Client: How does a binder grip a patch that mixes greasy side chains, charged groups and exposed backbone? My target is an antitoxin Xre/MbcA/ParS-like toxin-binding domain-containing protein from Sulfitobacter.

Target: MMTSDEKQAILCAIPKLFTRWELTEQQSFELLGVSREKWNRIQAGHCEEPLTEDQSMRAGTLIGIHVALGTIFTKPRCYNWLRLPNRAAFFAGQPAITVMIAGGLPTIIRVRQYLEAELAM

Starting nanobody: EVQLVESGGGLVQPGGSLTLSCAASGSDFSDYKMAWYRQAPGKKRELVAGINIKGYTNYMDSVKGRFTISRDNAKNSVYLQMNSLRAEDTAVYYCAAADEKYLQSGPFYWGQGTLVTVSS

Here is the predicted structure of the unmutated complex.
Amino acid sequence: MMTSDEKQAILCAIPKLFTRWELTEQQSFELLGVSREKWNRIQAGHCEEPLTEDQSMRAGTLIGIHVALGTIFTKPRCYNWLRLPNRAAFFAGQPAITVMIAGGLPTIIRVRQYLEAELAM
Amino acid sequence: EVQLVESGGGLVQPGGSLTLSCAASGSDFSDYKMAWYRQAPGKKRELVAGINIKGYTNYMDSVKGRFTISRDNAKNSVYLQMNSLRAEDTAVYYCAAADEKYLQSGPFYWGQGTLVTVSS
Repeated sequence: MMTSDEKQAILCAIPKLFTRWELTEQQSFELLGVSREKWNRIQAGHCEEPLTEDQSMRAGTLIGIHVALGTIFTKPRCYNWLRLPNRAAFFAGQPAITVMIAGGLPTIIRVRQYLEAELAM
Repeated sequence: EVQLVESGGGLVQPGGSLTLSCAASGSDFSDYKMAWYRQAPGKKRELVAGINIKGYTNYMDSVKGRFTISRDNAKNSVYLQMNSLRAEDTAVYYCAAADEKYLQSGPFYWGQGTLVTVSS
């Protein structure tokens, strides 16, 4: 269970990460599972915004995905991988970002697990 | 396309050491994840150690602390330093390569293998 300080540190990092991933505004709030209005406050620097447990876990898991991608790939693929079409059965030709938005937290966790399995191969 | 040639296998006593080498031919060795697998008679081929394009390493539990994988991109080579060898390490050791950008969906390239025998 994350502490309040850990949740805040993670949330402070999310806008920079989403900029690096070149997400649209819509992709950003949908991926995090927050309203457009709450996303606008977070993006403006209000990283003390209260999140549900689901939203907090989404944020933490996305940071974990970023770390895994940086361990696997060099630039620019470590930043653009989630936007590229992916033939693996799990993605069925869709980009990981599309699949994660559609599936929410359970799917975000599965994407992290997929990347971490590559490191154990 | 990558071709892989292993060397360094042989007969060694328990507790001894060997260094396996794998020379890759083909362009862009630095784009390839490299690994050592082994196969003992009657057993499935199993991952021993891997090293990705960024130098991140992974090992099977039974070899941690005894084996070290390394790569030298300038020489298009990957190495397996094997220390404190045991009888259960006896196997044919295979070098493997995969283009990292395809993750789990791309083809694996294999060498022909080098035999390591650990025997009293």

Consultant: Its polar groups need partners to replace the water they lose, while its nonpolar surface needs a close fit. All the structures and binding outcomes we discuss are computed, not measured. Numbering runs sequentially along each chain, with no antibody scheme.

Client: The first step is Glu100Met, in the binder's CDR3. What happens?

Consultant: Computed binding goes down, so the start remains the running best. Glu100 rests against target Ile72, near the like charge of target Glu118. Methionine removes that repulsion, but the prediction cannot place it reliably.

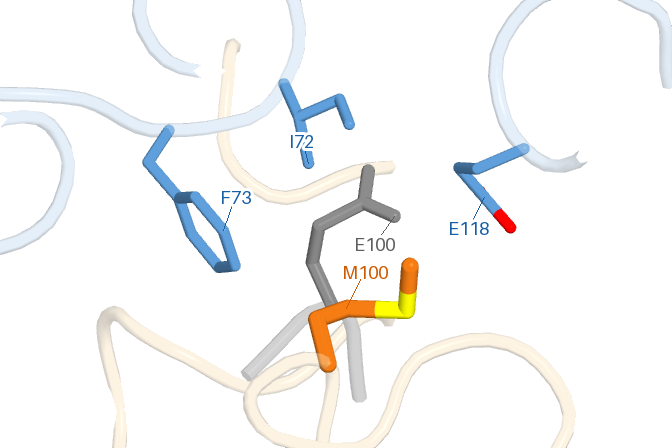
Glu100Met beside target Ile72, Phe73 and Glu118, with the old side chain gray, the new one orange and target residues blue. These views use one predicted model apiece and draw its polar contacts as dashes; the text counts only contacts that most of the models share.

Client: What about Ala98Arg, in the same loop?

Consultant: It is a predicted gain and becomes the running best. Alanine has no lasting contact, whereas arginine forms a salt bridge with target Glu118, which binder Lys33 also engages. The added charge pairing probably explains the gain.

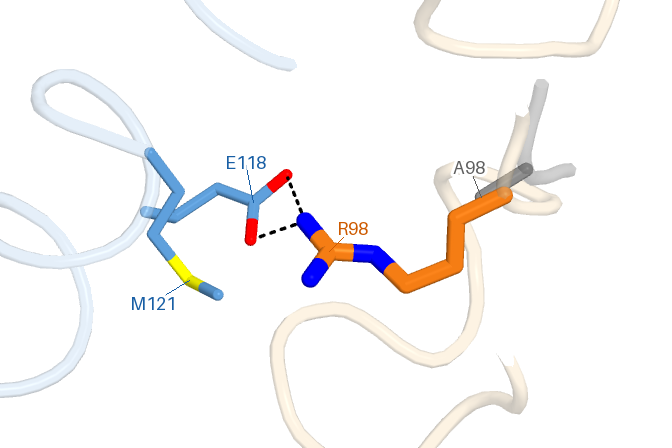
Ala98Arg with target Glu118 and Met121.

Client: And Gln104Ser, further along CDR3?

Consultant: Predicted binding is reduced, so glutamine stays. It hydrogen-bonds to the backbone and side chain of target Tyr114 and lies against Glu118 and Met121. Serine seems too short, only grazing Tyr114 and Glu118.

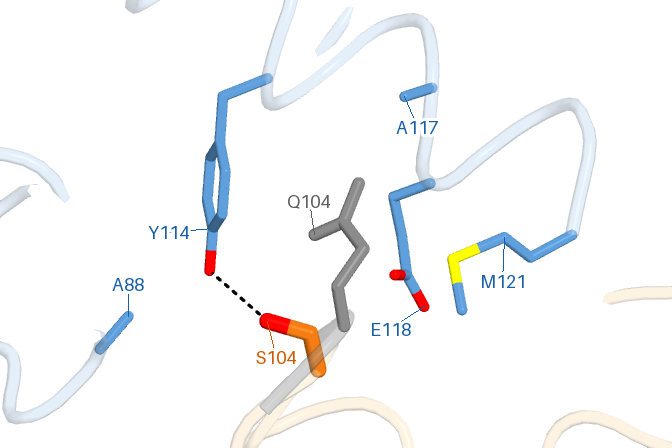
Gln104Ser with target Tyr114, Glu118 and Met121.

Client: How does Lys33Thr in CDR1 fare?

Consultant: It is a large predicted loss. Lysine makes its salt bridge with target Glu118 and hydrogen-bonds to the backbone of Glu118 and Met121. Threonine's placement is uncertain, but it lacks the reach and charge that this job appears to need.

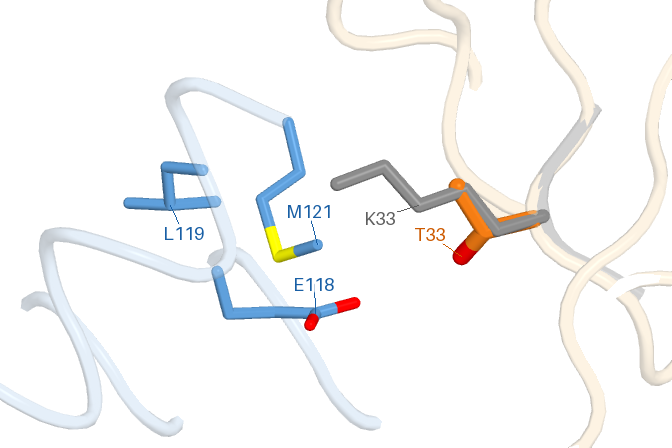
Lys33Thr laid onto the earlier design's pose, with target Glu118, Leu119 and Met121.

Client: What does Glu100Trp do?

Consultant: It comes out far behind in the prediction. Glutamate's contact with target Ile72 gives way to no dependable arrangement. As with methionine, the cost of a bulky nonpolar group may outweigh any relief from losing the charge.

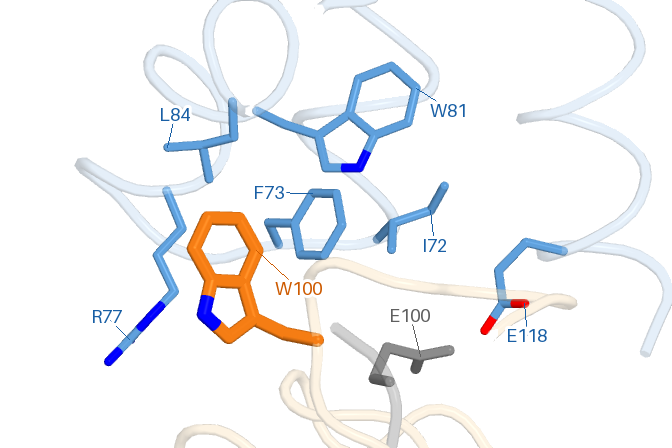
Glu100Trp with target Ile72, Phe73, Trp81 and Glu118.

Client: And Glu100Ser?

Consultant: Computed binding goes up, and Ser100 joins Arg98 in the running best. Serine gives up the contact with target Ile72 and only brushes Phe73. The likely benefit is removing a negative charge near target Glu118 without adding bulk.

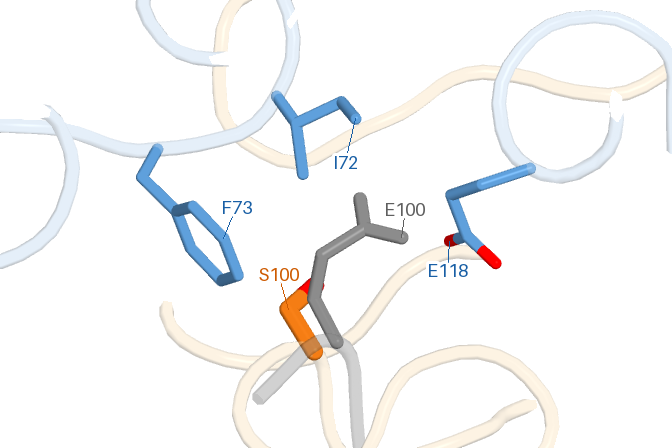
Glu100Ser with target Ile72, Phe73 and Glu118.

Client: What happens with Asn52Ser in CDR2?

Consultant: That makes a much poorer predicted binder. Asparagine hydrogen-bonds to the backbone of target Thr71. Serine has no reliable modelled position, and although polar, it may be too short to make that bond.

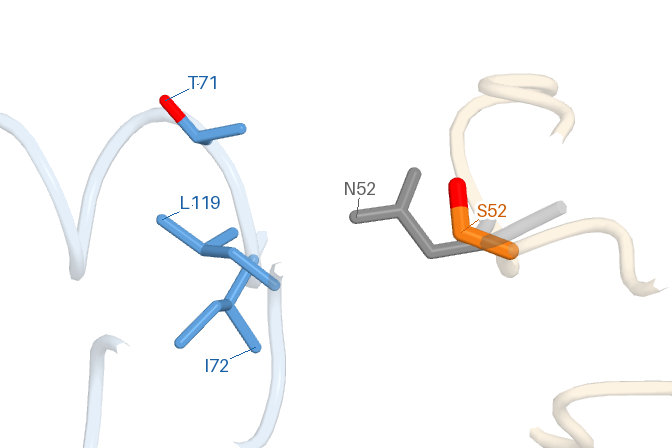
Asn52Ser with target Thr71, Ile72 and Leu119.

Client: How about Phe108Trp in CDR3?

Consultant: It comes out ahead in the prediction and is carried forward. Phenylalanine touches target Met121, while tryptophan keeps no stable target contact. Binder Gln104 regains a contact with Met121 that it lost with the Ser100 swap, so the effect may be indirect, but the contacts do not clearly explain it.

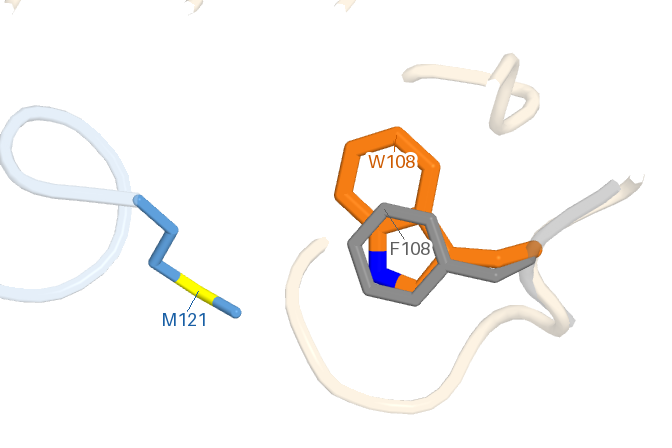
Phe108Trp with target Met121.

Client: What of Tyr102Arg, also in CDR3?

Consultant: Computed binding drops sharply, and tyrosine stays. It only skims target Arg87 and Tyr114, whereas arginine makes backbone-mediated hydrogen bonds with target Trp81, Pro85 and Asn86. However, binder Lys33 and Arg98 both lose their salt bridges to target Glu118, which probably matter more than the new bonds.

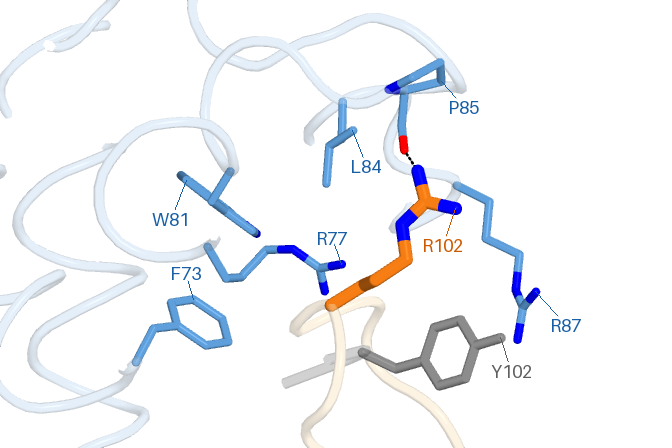
Tyr102Arg with target Trp81, Pro85 and Arg87.

Client: Where does Tyr56Phe in CDR2 land?

Consultant: Predicted binding is essentially unchanged, and the running best keeps tyrosine. Either ring lies against target Thr71 and Leu119, suggesting that the hydroxyl adds little.

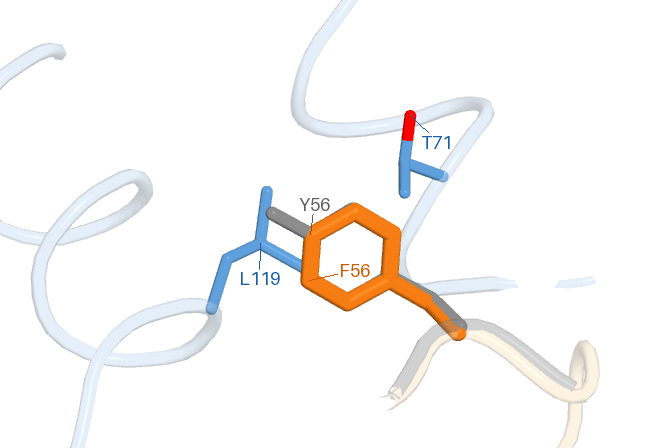
Tyr56Phe with target Thr71 and Leu119.

Client: And Asn52Glu?

Consultant: The predicted loss is large. Asparagine's bond to the backbone of target Thr71 has no clear replacement, as glutamate cannot be placed with confidence. A carboxylate cannot donate a hydrogen bond, and target Glu118 may also repel it.

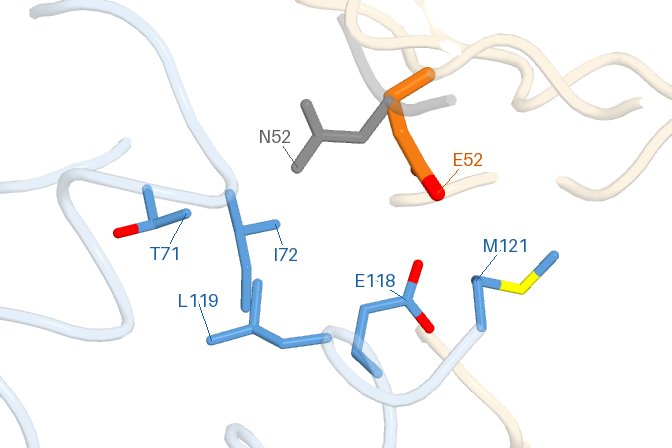
Asn52Glu with target Thr71, Ile72 and Glu118.

Client: What does the Tyr56Arg step give?

Consultant: A poorer predicted binder. Arginine still meets target Thr71 and Leu119, so the contacts alone do not explain it. A flexible, charged chain may cover that surface less well than a ring.

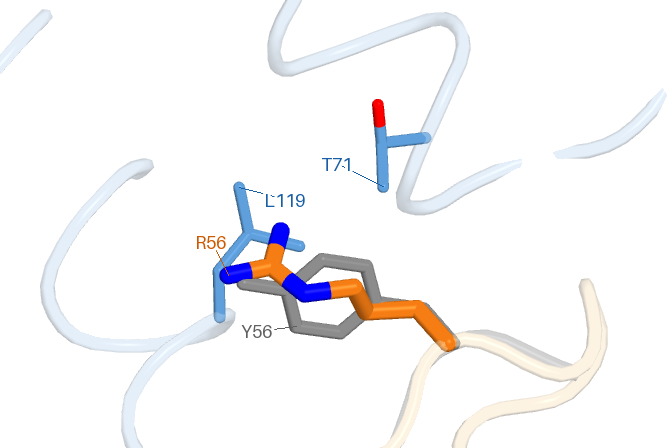
Tyr56Arg with target Thr71 and Leu119.

Client: How does Leu103Asp in CDR3 compare?

Consultant: It falls behind in the prediction. Leucine nestles among target Phe73, Trp81, Tyr114 and Glu118. Aspartate hardly reaches Phe73, and binder Gln104 loses its hydrogen bonds to Tyr114. A largely aromatic pocket beside an acid presumably suits a hydrocarbon better than another acid.

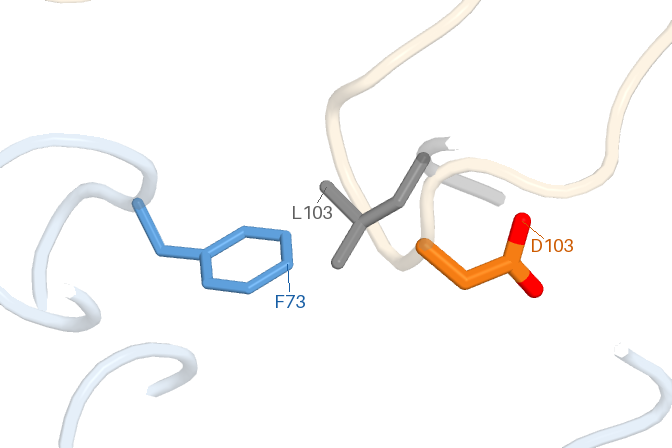
Leu103Asp with target Phe73, the old binder laid onto the new pose.

Client: What about Gln104Lys?

Consultant: Computed binding goes down. Lysine still leans on target Tyr114 and Met121, but lacks glutamine's hydrogen bonds to Tyr114, and binder Ser105 loses touch with target Ala88. Taken with the serine result, this suggests that the amide matters and length alone is insufficient.

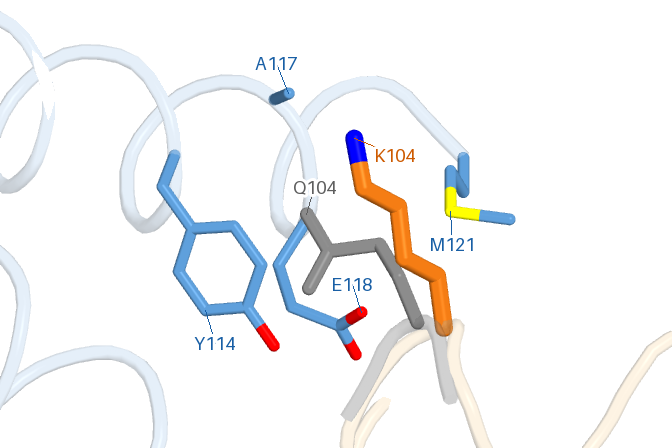
Gln104Lys with target Tyr114, Glu118 and Met121.

Client: And the swap Tyr56Glu?

Consultant: Predicted binding is greatly reduced. The ring that covers target Thr71 and Leu119 is gone, and glutamate's position is unresolved. With both charges behind and phenylalanine level, this spot seems to prefer a neutral aromatic.

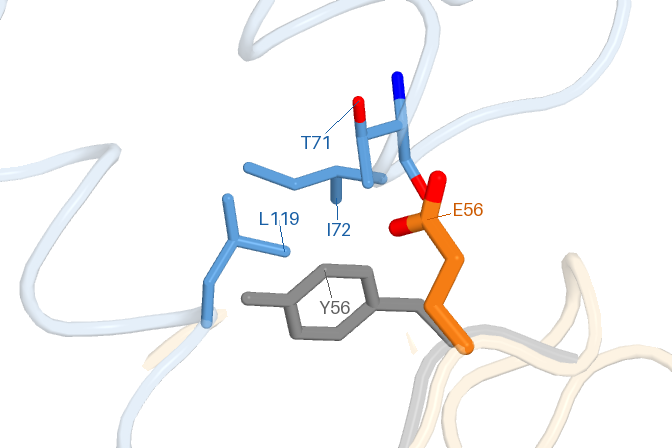
Tyr56Glu laid onto the earlier design's pose, with target Thr71, Ile72 and Leu119.

Client: What comes of Ser100Asn?

Consultant: The prediction is about level, so serine stays. Asparagine trades a faint contact with target Phe73 for a hydrogen bond to the backbone of Ile72, while binder Leu103 loses contact with target Tyr114. These changes may offset each other.

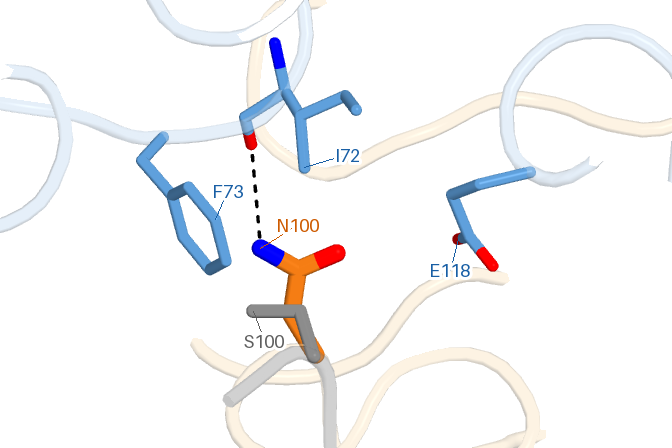
Ser100Asn with target Ile72, Phe73 and Glu118.

Client: How does Asn52Met do?

Consultant: Computed binding falls steeply. Methionine lies against target Ile72, Glu118 and Leu119, but forfeits the hydrogen bond to the Thr71 backbone. As serine and glutamate also fare badly, asparagine's particular bonding geometry seems hard to replace.

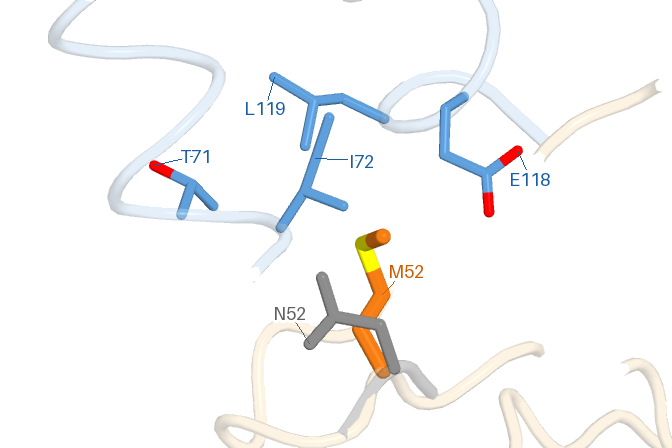
Asn52Met with target Thr71, Ile72, Glu118 and Leu119.

Client: And Asn58Val in CDR2?

Consultant: Predicted binding holds about steady, and the swap is not kept. Asparagine touches target Ala120 and hydrogen-bonds to its backbone. Valine sits against Ala120 and Met121, perhaps making up for the bond with nonpolar contact.

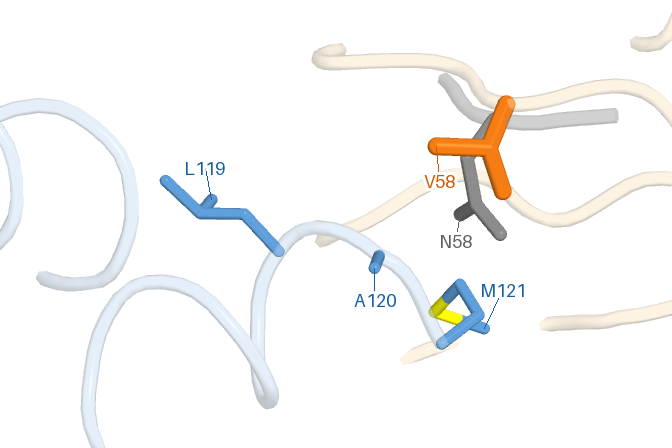
Asn58Val with target Leu119, Ala120 and Met121.

Client: Which design is best overall?

Consultant: The one carrying Ala98Arg + Glu100Ser + Phe108Trp. It is a far better predicted binder than the start, and its interface is modelled with confidence.

Its sequence: EVQLVESGGGLVQPGGSLTLSCAASGSDFSDYKMAWYRQAPGKKRELVAGINIKGYTNYMDSVKGRFTISRDNAKNSVYLQMNSLRAEDTAVYYCAARDSKYLQSGPWYWGQGTLVTVSS

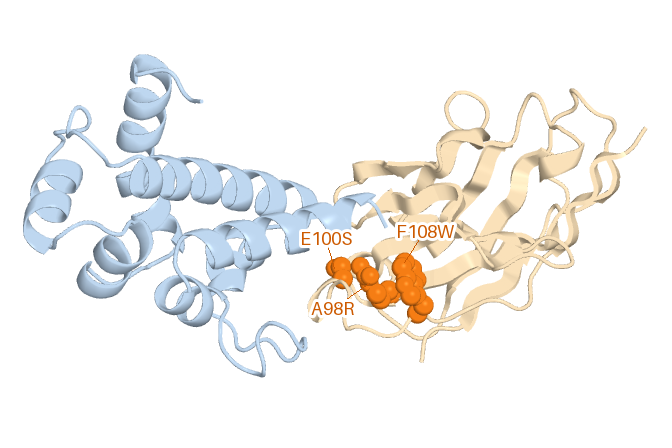
The whole final complex, with the target pale blue, the binder pale orange and side chains that differ from the start as orange spheres.

Client: So what does this target want from a binder?

Consultant: The predictions favor positive charges at binder positions 33 and 98, lysine and arginine respectively, paired with target Glu118. They favor amides at 52 and 104, with asparagine bonding to the backbone of target Thr71 and glutamine to target Tyr114. For nonpolar contact, they favor binder Leu103 in the aromatic pocket and a ring at 56 over target Thr71 and Leu119.

Binder position 100 does best small, polar and neutral, 58 accepts asparagine or valine, and 108 prefers tryptophan to phenylalanine for unclear reasons. The predictions argue against an acid or a bulky nonpolar group at 100, charge at 56, an acid at 103, and new contacts that come at the expense of the salt bridges to target Glu118 or the bond to Thr71.